Researcher: The target is an acyl-CoA N-acyltransferase from Omphalotaceae: MFETDRLRLRAVREADFENLMVLFNHDRVEKMLTSGFVVPLGVKAEKELREMCSSRLLYVIIETKDNHEFVGFISLWDAQMKNRDARLGMALLPSFWGRGYATEVLRFIIDYAFRQLALHRVSLHVFGNNTAAIKVYNKVGFVQEGVQRKANWIDGKWQDVIWMAVLDEDWEASKQEGPNPKTVS

The starting binder is a nanobody, numbered sequentially along its chain: QVQLQESGGGLVQAGGSLRLSCAASGRTDLILTMGWFRQAPGKEREFVAAIRWIIGGTYDADSVKGRFAISRDNAKNTVYLQMNSLKPEDTAVYYCAASIVLGDVSDPAKYNYWGQGTQVTVSS

Structure prediction before any mutation:
Amino acid sequence: MFETDRLRLRAVREADFENLMVLFNHDRVEKMLTSGFVVPLGVKAEKELREMCSSRLLYVIIETKDNHEFVGFISLWDAQMKNRDARLGMALLPSFWGRGYATEVLRFIIDYAFRQLALHRVSLHVFGNNTAAIKVYNKVGFVQEGVQRKANWIDGKWQDVIWMAVLDEDWEASKQEGPNPKTVS
Amino acid sequence: QVQLQESGGGLVQAGGSLRLSCAASGRTDLILTMGWFRQAPGKEREFVAAIRWIIGGTYDADSVKGRFAISRDNAKNTVYLQMNSLKPEDTAVYYCAASIVLGDVSDPAKYNYWGQGTQVTVSS
Repeated sequence: MFETDRLRLRAVREADFENLMVLFNHDRVEKMLTSGFVVPLGVKAEKELREMCSSRLLYVIIETKDNHEFVGFISLWDAQMKNRDARLGMALLPSFWGRGYATEVLRFIIDYAFRQLALHRVSLHVFGNNTAAIKVYNKVGFVQEGVQRKANWIDGKWQDVIWMAVLDEDWEASKQEGPNPKTVS
Repeated sequence: QVQLQESGGGLVQAGGSLRLSCAASGRTDLILTMGWFRQAPGKEREFVAAIRWIIGGTYDADSVKGRFAISRDNAKNTVYLQMNSLKPEDTAVYYCAASIVLGDVSDPAKYNYWGQGTQVTVSS
């Protein structure tokens, strides 16, 4: 049920916490995820991660289907149930970047969020220097809603924090088109 | 692409010590795990030790526990295998390996890049 063409989305298991700690401590990943200080993440961070995995609306591990390799995670969090709004967060190990996996997972999760969770909106933020992620989010239907100018300090430079969202009505419209032009993002 | 170069092998008397080194070059930013494997003549390649590159966790095969220690110097992109209390059965070609994926550290199929090996011979 929770599968795409190449990937499986599954519940977090105890053994995954070491893998998640590797992911979040990866220099190329941490810098693109945190608004806080880039620091080595240890026992306290692992404990917080365990609590976050159990408390969020969705927290799943992304694996390859063919050989069950750990790819990363995707999460829906900060859910505001009155407004049916949730934030999306994801990260993949760098060895899996550039294969279309993020696009593939995002399309599944967006459909799942509207179809099964009855959300009205899914939102996220992304740092301005993360141009690859911005392109993926645009491709899957996220629309920019705002910019916090120069709001995150990373590697000696101020980065914009860009806010994006996709709405249930956008998802409904995409279903009405059917198997039409595949070049429409 | 990662390249691995082992060094430090040689001949040593039983009870002695050796320190193996493995220097990594190329796309070292992708490395998640470094490991040592060994292969004696006529035997299958066997797991010796591994270290998670970023978080520093270490893993040892039971046959070397308490005698061998893996360590790293991330600034030099190098892992070390300190081998103490060597026995004739430790005689083998020792291979350094690197993984850019996560999985069972003892499974050689999870390692994407391999060195050419360095011979360790322990005389009785």

Modeller: All structures and outcomes here are computed predictions, and real binding may differ.

Researcher: Does D29K+I54V make the starting nanobody a tighter or a looser binder?

Modeller: Much looser, by prediction. In CDR1, Asp29 forms a salt bridge with target Arg28 and a backbone hydrogen bond to target His26. In CDR2, Ile54 rests against target Asn25 and His26. The variant has no reliable placement, but lysine plausibly repels the arginine, while valine offers less surface.

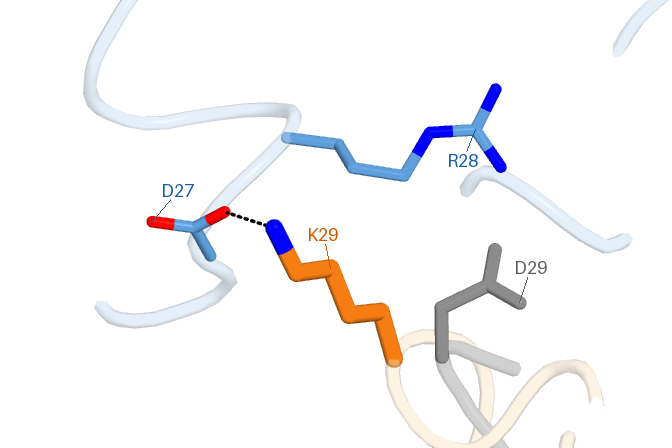
D29K near target Asp27 and Arg28, with old side chains gray, new ones orange and target residues blue. These views use one predicted model apiece and draw its polar contacts as dashes; the description keeps to bonds found in a majority of the models.

Researcher: What is the expected outcome of L30H+I100V?

Modeller: Likely impaired binding. Leu30 in CDR1 touches target Pro94, and Ile100 in CDR3 lies against target Ser95, with a backbone hydrogen bond to it. The new contacts are uncertain. A more polar residue at 30 or a shorter one at 100 could weaken this patch.

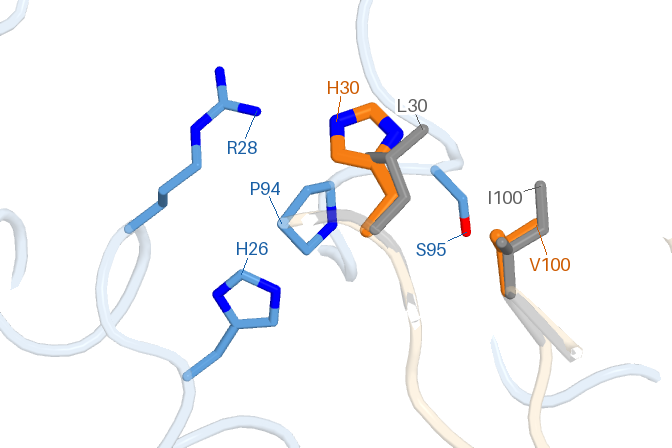
L30H+I100V with target His26, Arg28, Pro94 and Ser95.

Researcher: Does R27E+L102Y hold onto the target as well as before?

Modeller: No, its predicted hold is far weaker. Replacing CDR1's Arg27 should relieve a like-charge encounter with target Arg28. However, Leu102 in CDR3 nestles among target Asn19, Val22, Phe70 and Leu93, where tyrosine may be too bulky. With paired substitutions and no dependable pose, that remains an inference.

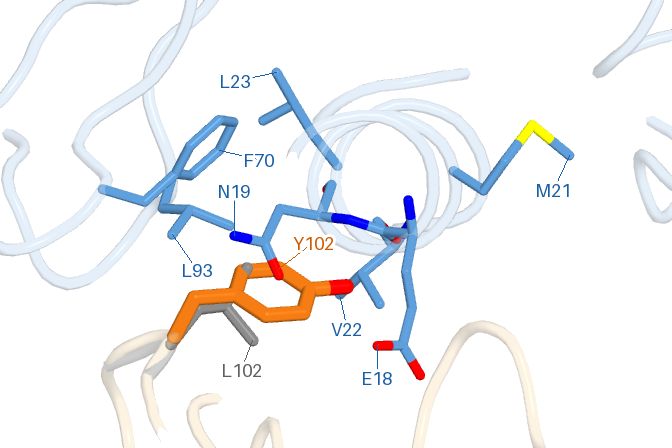
L102Y laid onto the earlier design's pose, among target Asn19, Val22, Phe70 and Leu93.

Researcher: Should I expect I55T+K110F to leave binding intact, or change it?

Modeller: Expect a change for the worse. Ile55 in CDR2 contacts target Glu18 and Val22, while Lys110 in CDR3 only grazes target Asn67 and Glu69. The model cannot place this design with confidence, so the cost could come from lost hydrophobic surface at 55 or lost charge at 110.

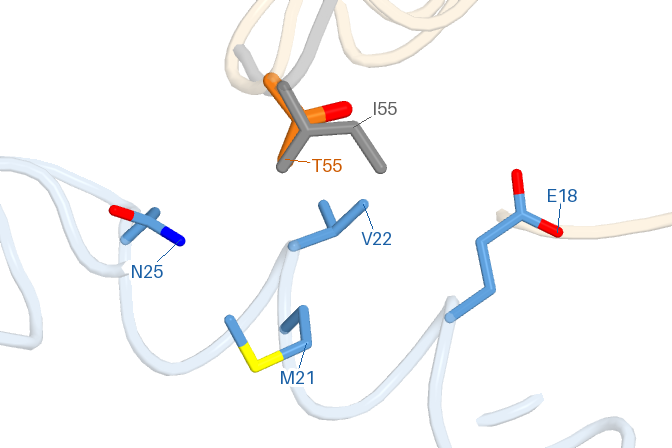
I55T with target Glu18, Met21, Val22 and Asn25.

Researcher: Is I54F a neutral change?

Modeller: Yes, it is predicted to be about neutral. The ring keeps isoleucine's contacts with target Asn25 and His26 and reaches Asp27 too, but binder Ile55 loses touch with target Glu18. Gain and loss may cancel, and the starting nanobody remains the current lead.

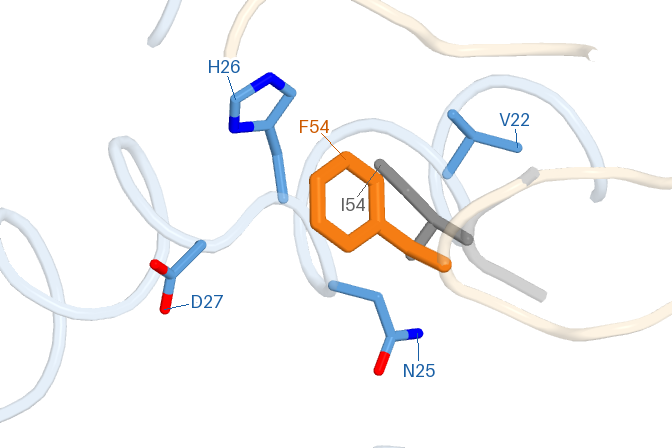
I54F beside target Asn25, His26 and Asp27.

Researcher: Does the nanobody bind better with I54A+I100F?

Modeller: No, worse in the prediction, and its position is uncertain. Alanine probably covers less of target Asn25 and His26, and phenylalanine might disturb the backbone hydrogen bond to target Ser95. The two effects cannot be separated.

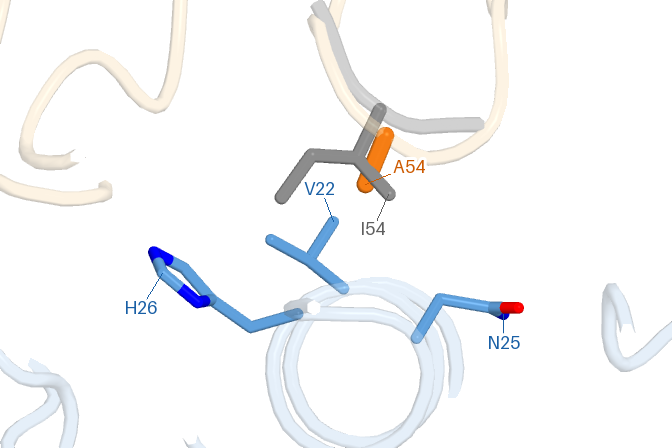
I54A with target Val22, Asn25 and His26.

Researcher: Is I55T+A109S tighter or looser than the current lead?

Modeller: Neither; predicted affinity is about the same. Thr55 keeps the contact with target Val22 but loses Glu18, and CDR3 position 109 makes no lasting contact as alanine or serine. Since threonine is tolerated here, suspicion for the earlier I55T+K110F loss shifts toward K110F.

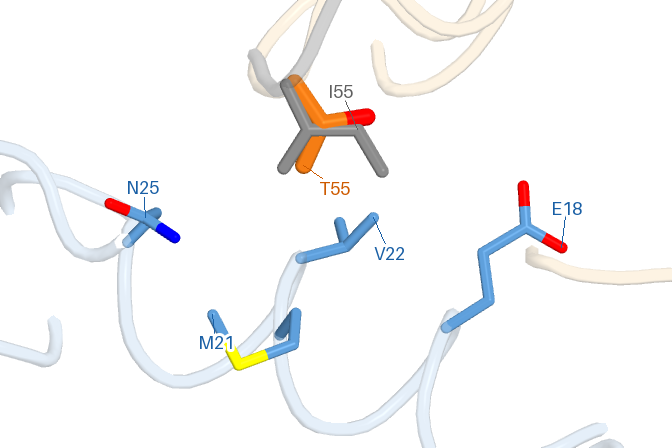
I55T near target Glu18 and Val22.

Researcher: What outcome is expected for R52L+I54F?

Modeller: Likely improved binding, making this the current lead. CDR2 position 52 trades a salt bridge with target Glu18 for leucine's close contact with that residue. Phe54 again reaches target Asp27, and Ile55 shifts from target Glu18 to Met21. Because I54F alone is neutral, R52L makes the difference, at least alongside Phe54. Leucine may let the loop settle better against this target helix, outweighing the lost charge pair.

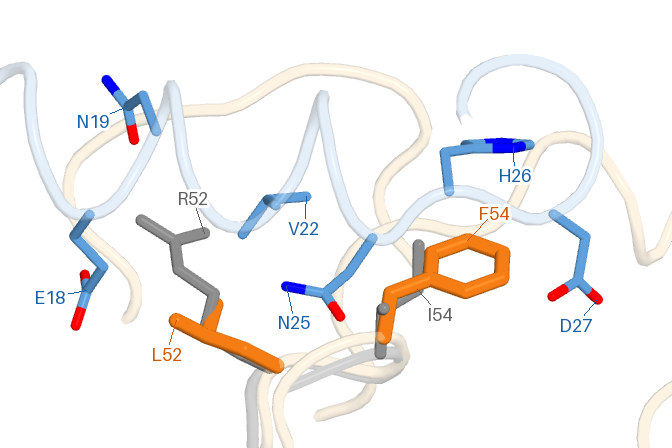
R52L+I54F with target Glu18, Val22, Asn25, His26 and Asp27.

Researcher: With both carried forward, does adding F54N preserve the hold?

Modeller: No, it is predicted to hold less well. Asn54 touches target Val22 and Asn25 and hydrogen-bonds to the Val22 backbone, but gives up His26 and Asp27. That bond apparently cannot replace the coverage of a large hydrophobic side chain.

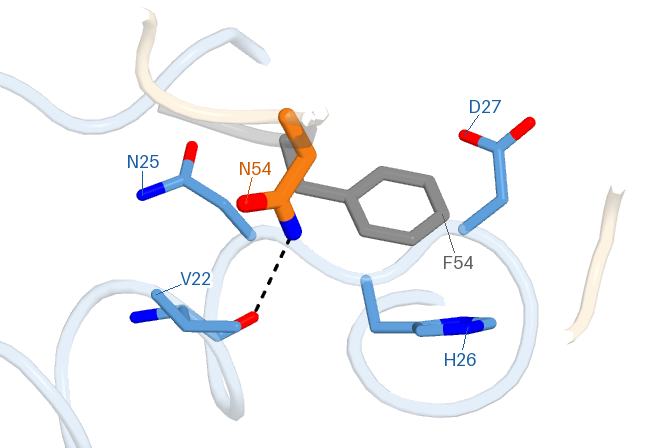
F54N with target Val22, Asn25, His26 and Asp27.

Researcher: Would D29S+L32F leave binding intact?

Modeller: It is expected to change it greatly for the worse. Serine cannot reproduce Asp29's salt bridge with target Arg28, and phenylalanine may crowd the spot where CDR1's Leu32 meets target Leu93. No trustworthy pose emerges to distinguish these explanations.

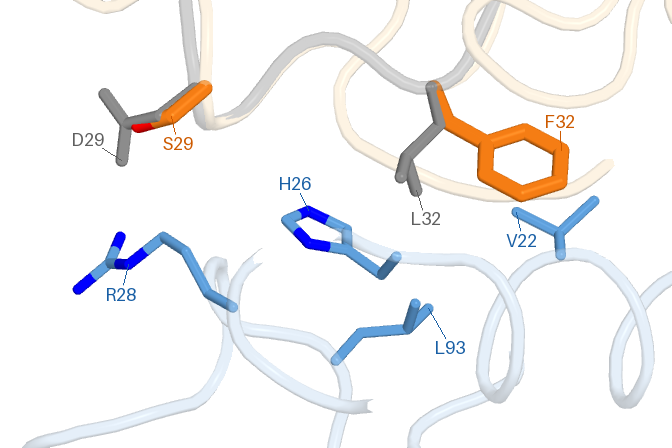
D29S+L32F laid onto the earlier design's pose, near target His26, Arg28 and Leu93.

Researcher: Is I55V neutral for binding?

Modeller: No, it is predicted to be detrimental. In the current lead, Ile55 contacts target Met21, Val22 and Asn25, and the shorter valine misses Met21. That hydrophobic contact seems to matter. The similarly small threonine was tolerated in the starting nanobody, but there Ile55 had no Met21 contact to lose.

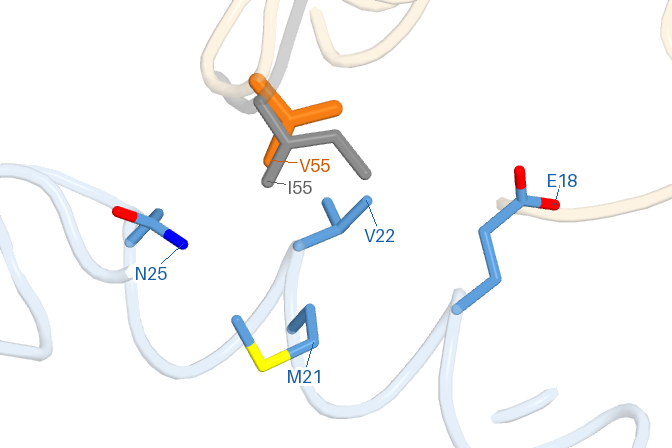
I55V beside target Met21, Val22 and Asn25.

Researcher: Is binding better with I100L+L102Y?

Modeller: No, the prediction is far worse, with no settled placement. Leucine changes the branching next to target Ser95, and tyrosine again brings a large, polar-tipped ring to the hollow by target Phe70 and Leu93. Both Tyr102 designs suffer badly, suggesting a poor fit, although neither isolates it.

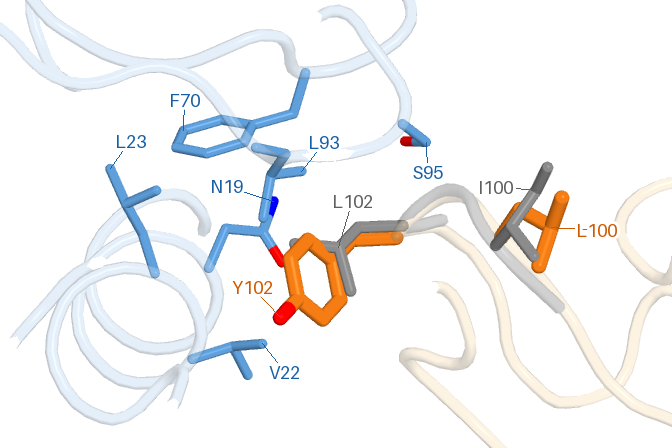
I100L+L102Y laid onto the earlier design's pose, with target Val22, Phe70, Leu93 and Ser95.

Researcher: Tighter or looser with L30Q+I55V?

Modeller: Predicted to be much looser. The drop exceeds that of I55V alone, so L30Q appears to add harm. The new contacts are unresolved, but polar glutamine is plausibly a poorer partner than leucine for the nonpolar ring of target Pro94.

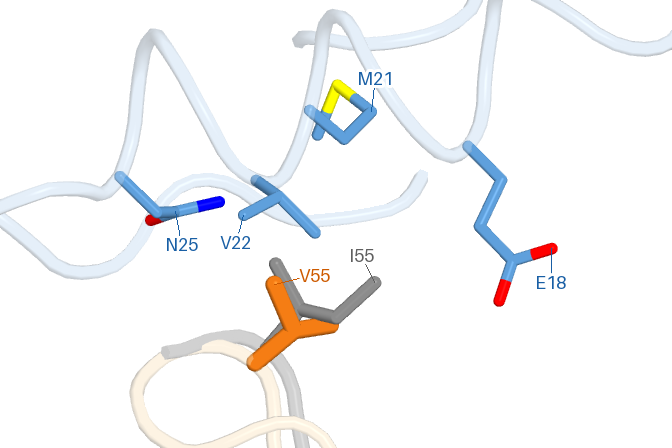
I55V with target Glu18, Met21, Val22 and Asn25.

Researcher: How is R27Y+L30Y expected to fare?

Modeller: Binding is likely impaired. Tyr27 removes the like charge near target Arg28 but makes no steady contact. Tyr30 keeps target Pro94, and both touches and hydrogen-bonds to Arg28. Meanwhile, binder Asp29 loses its contact and salt bridge with that arginine, so the new bond may come at the expense of a better interaction.

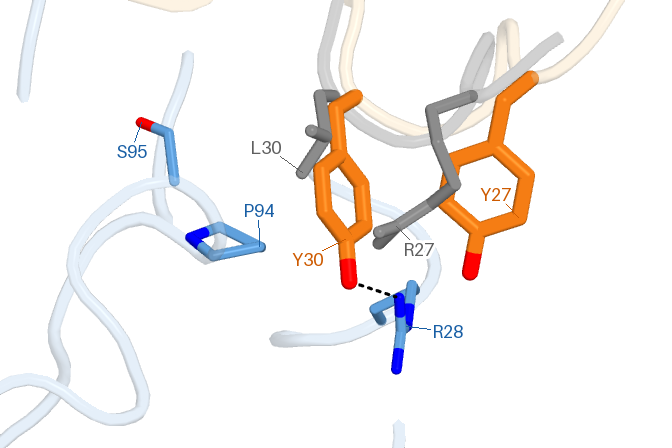
R27Y+L30Y with target Arg28, Pro94 and Ser95.

Researcher: Does R27Y+I100N hold on as well as the current lead?

Modeller: No, far less well by prediction, and the pose is unreliable. Again the arginine near target Arg28 goes, with no sign of benefit. Asparagine could in principle keep the backbone bond to target Ser95, but isoleucine's shape may be what positions it. Neither substitution is isolated.

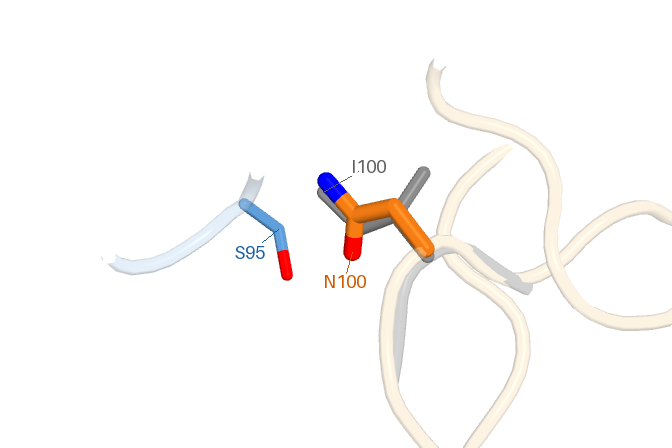
I100N beside target Ser95.

Researcher: Should I expect G57K to leave binding intact, or change it?

Modeller: Expect a change for the better, and it becomes the current lead. Gly57 in CDR2 has no stable target contact, whereas lysine forms a salt bridge with target Glu18. This probably restores the charge pairing given up with R52L while keeping the leucine's contacts.

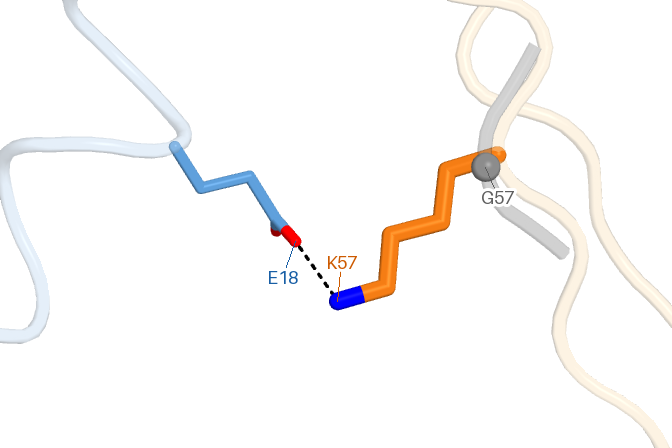
G57K with target Glu18.

Researcher: Which design is best overall?

Modeller: The one carrying R52L+I54F+G57K. It is predicted to bind far better than the start, with moderate confidence in the interface. Its sequence is: QVQLQESGGGLVQAGGSLRLSCAASGRTDLILTMGWFRQAPGKEREFVAAILWFIGKTYDADSVKGRFAISRDNAKNTVYLQMNSLKPEDTAVYYCAASIVLGDVSDPAKYNYWGQGTQVTVSS

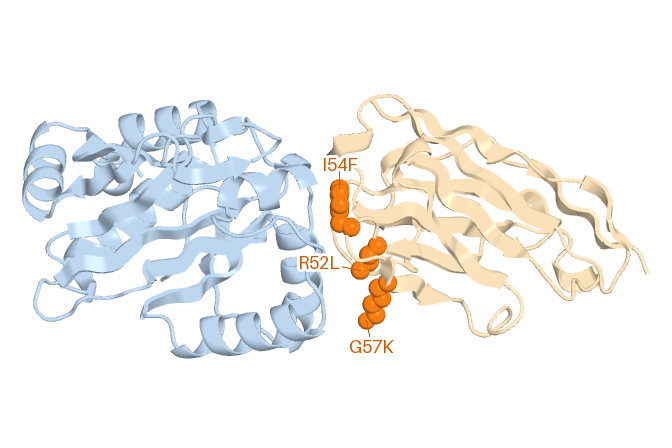
The whole final complex, with the target pale blue, the binder pale orange and side chains that differ from the start as orange spheres.

Researcher: What does this target want from a binder?

Modeller: The predictions favor hydrophobic coverage of the helix bearing target Glu18, Met21 and Val22, and of the residues just beyond it. In CDR2, that means leucine at 52, a large hydrophobic residue such as phenylalanine at 54, and isoleucine at 55 to reach Met21. Target Glu18 is well served by a salt bridge from Lys57 and a hydrogen bond from Tyr59.

In CDR1, they favor keeping acidic Asp29 against target Arg28, with Leu30 and Leu32 against target Pro94 and Leu93. In CDR3, Ile100 meets target Ser95, Val101 meets target Glu69 and Phe96, and Leu102 fills the hollow by target Val22, Phe70 and Leu93. Support for these two loops is less direct, since their substitutions all come in pairs and Val101 is never varied.

The predictions argue against asparagine at 54, valine at 55 and, more tentatively, polar residues at 30 or aromatic ones at 32, 100 and 102. They also caution against gaining a hydrogen bond at the cost of hydrophobic coverage or the Asp29 salt bridge.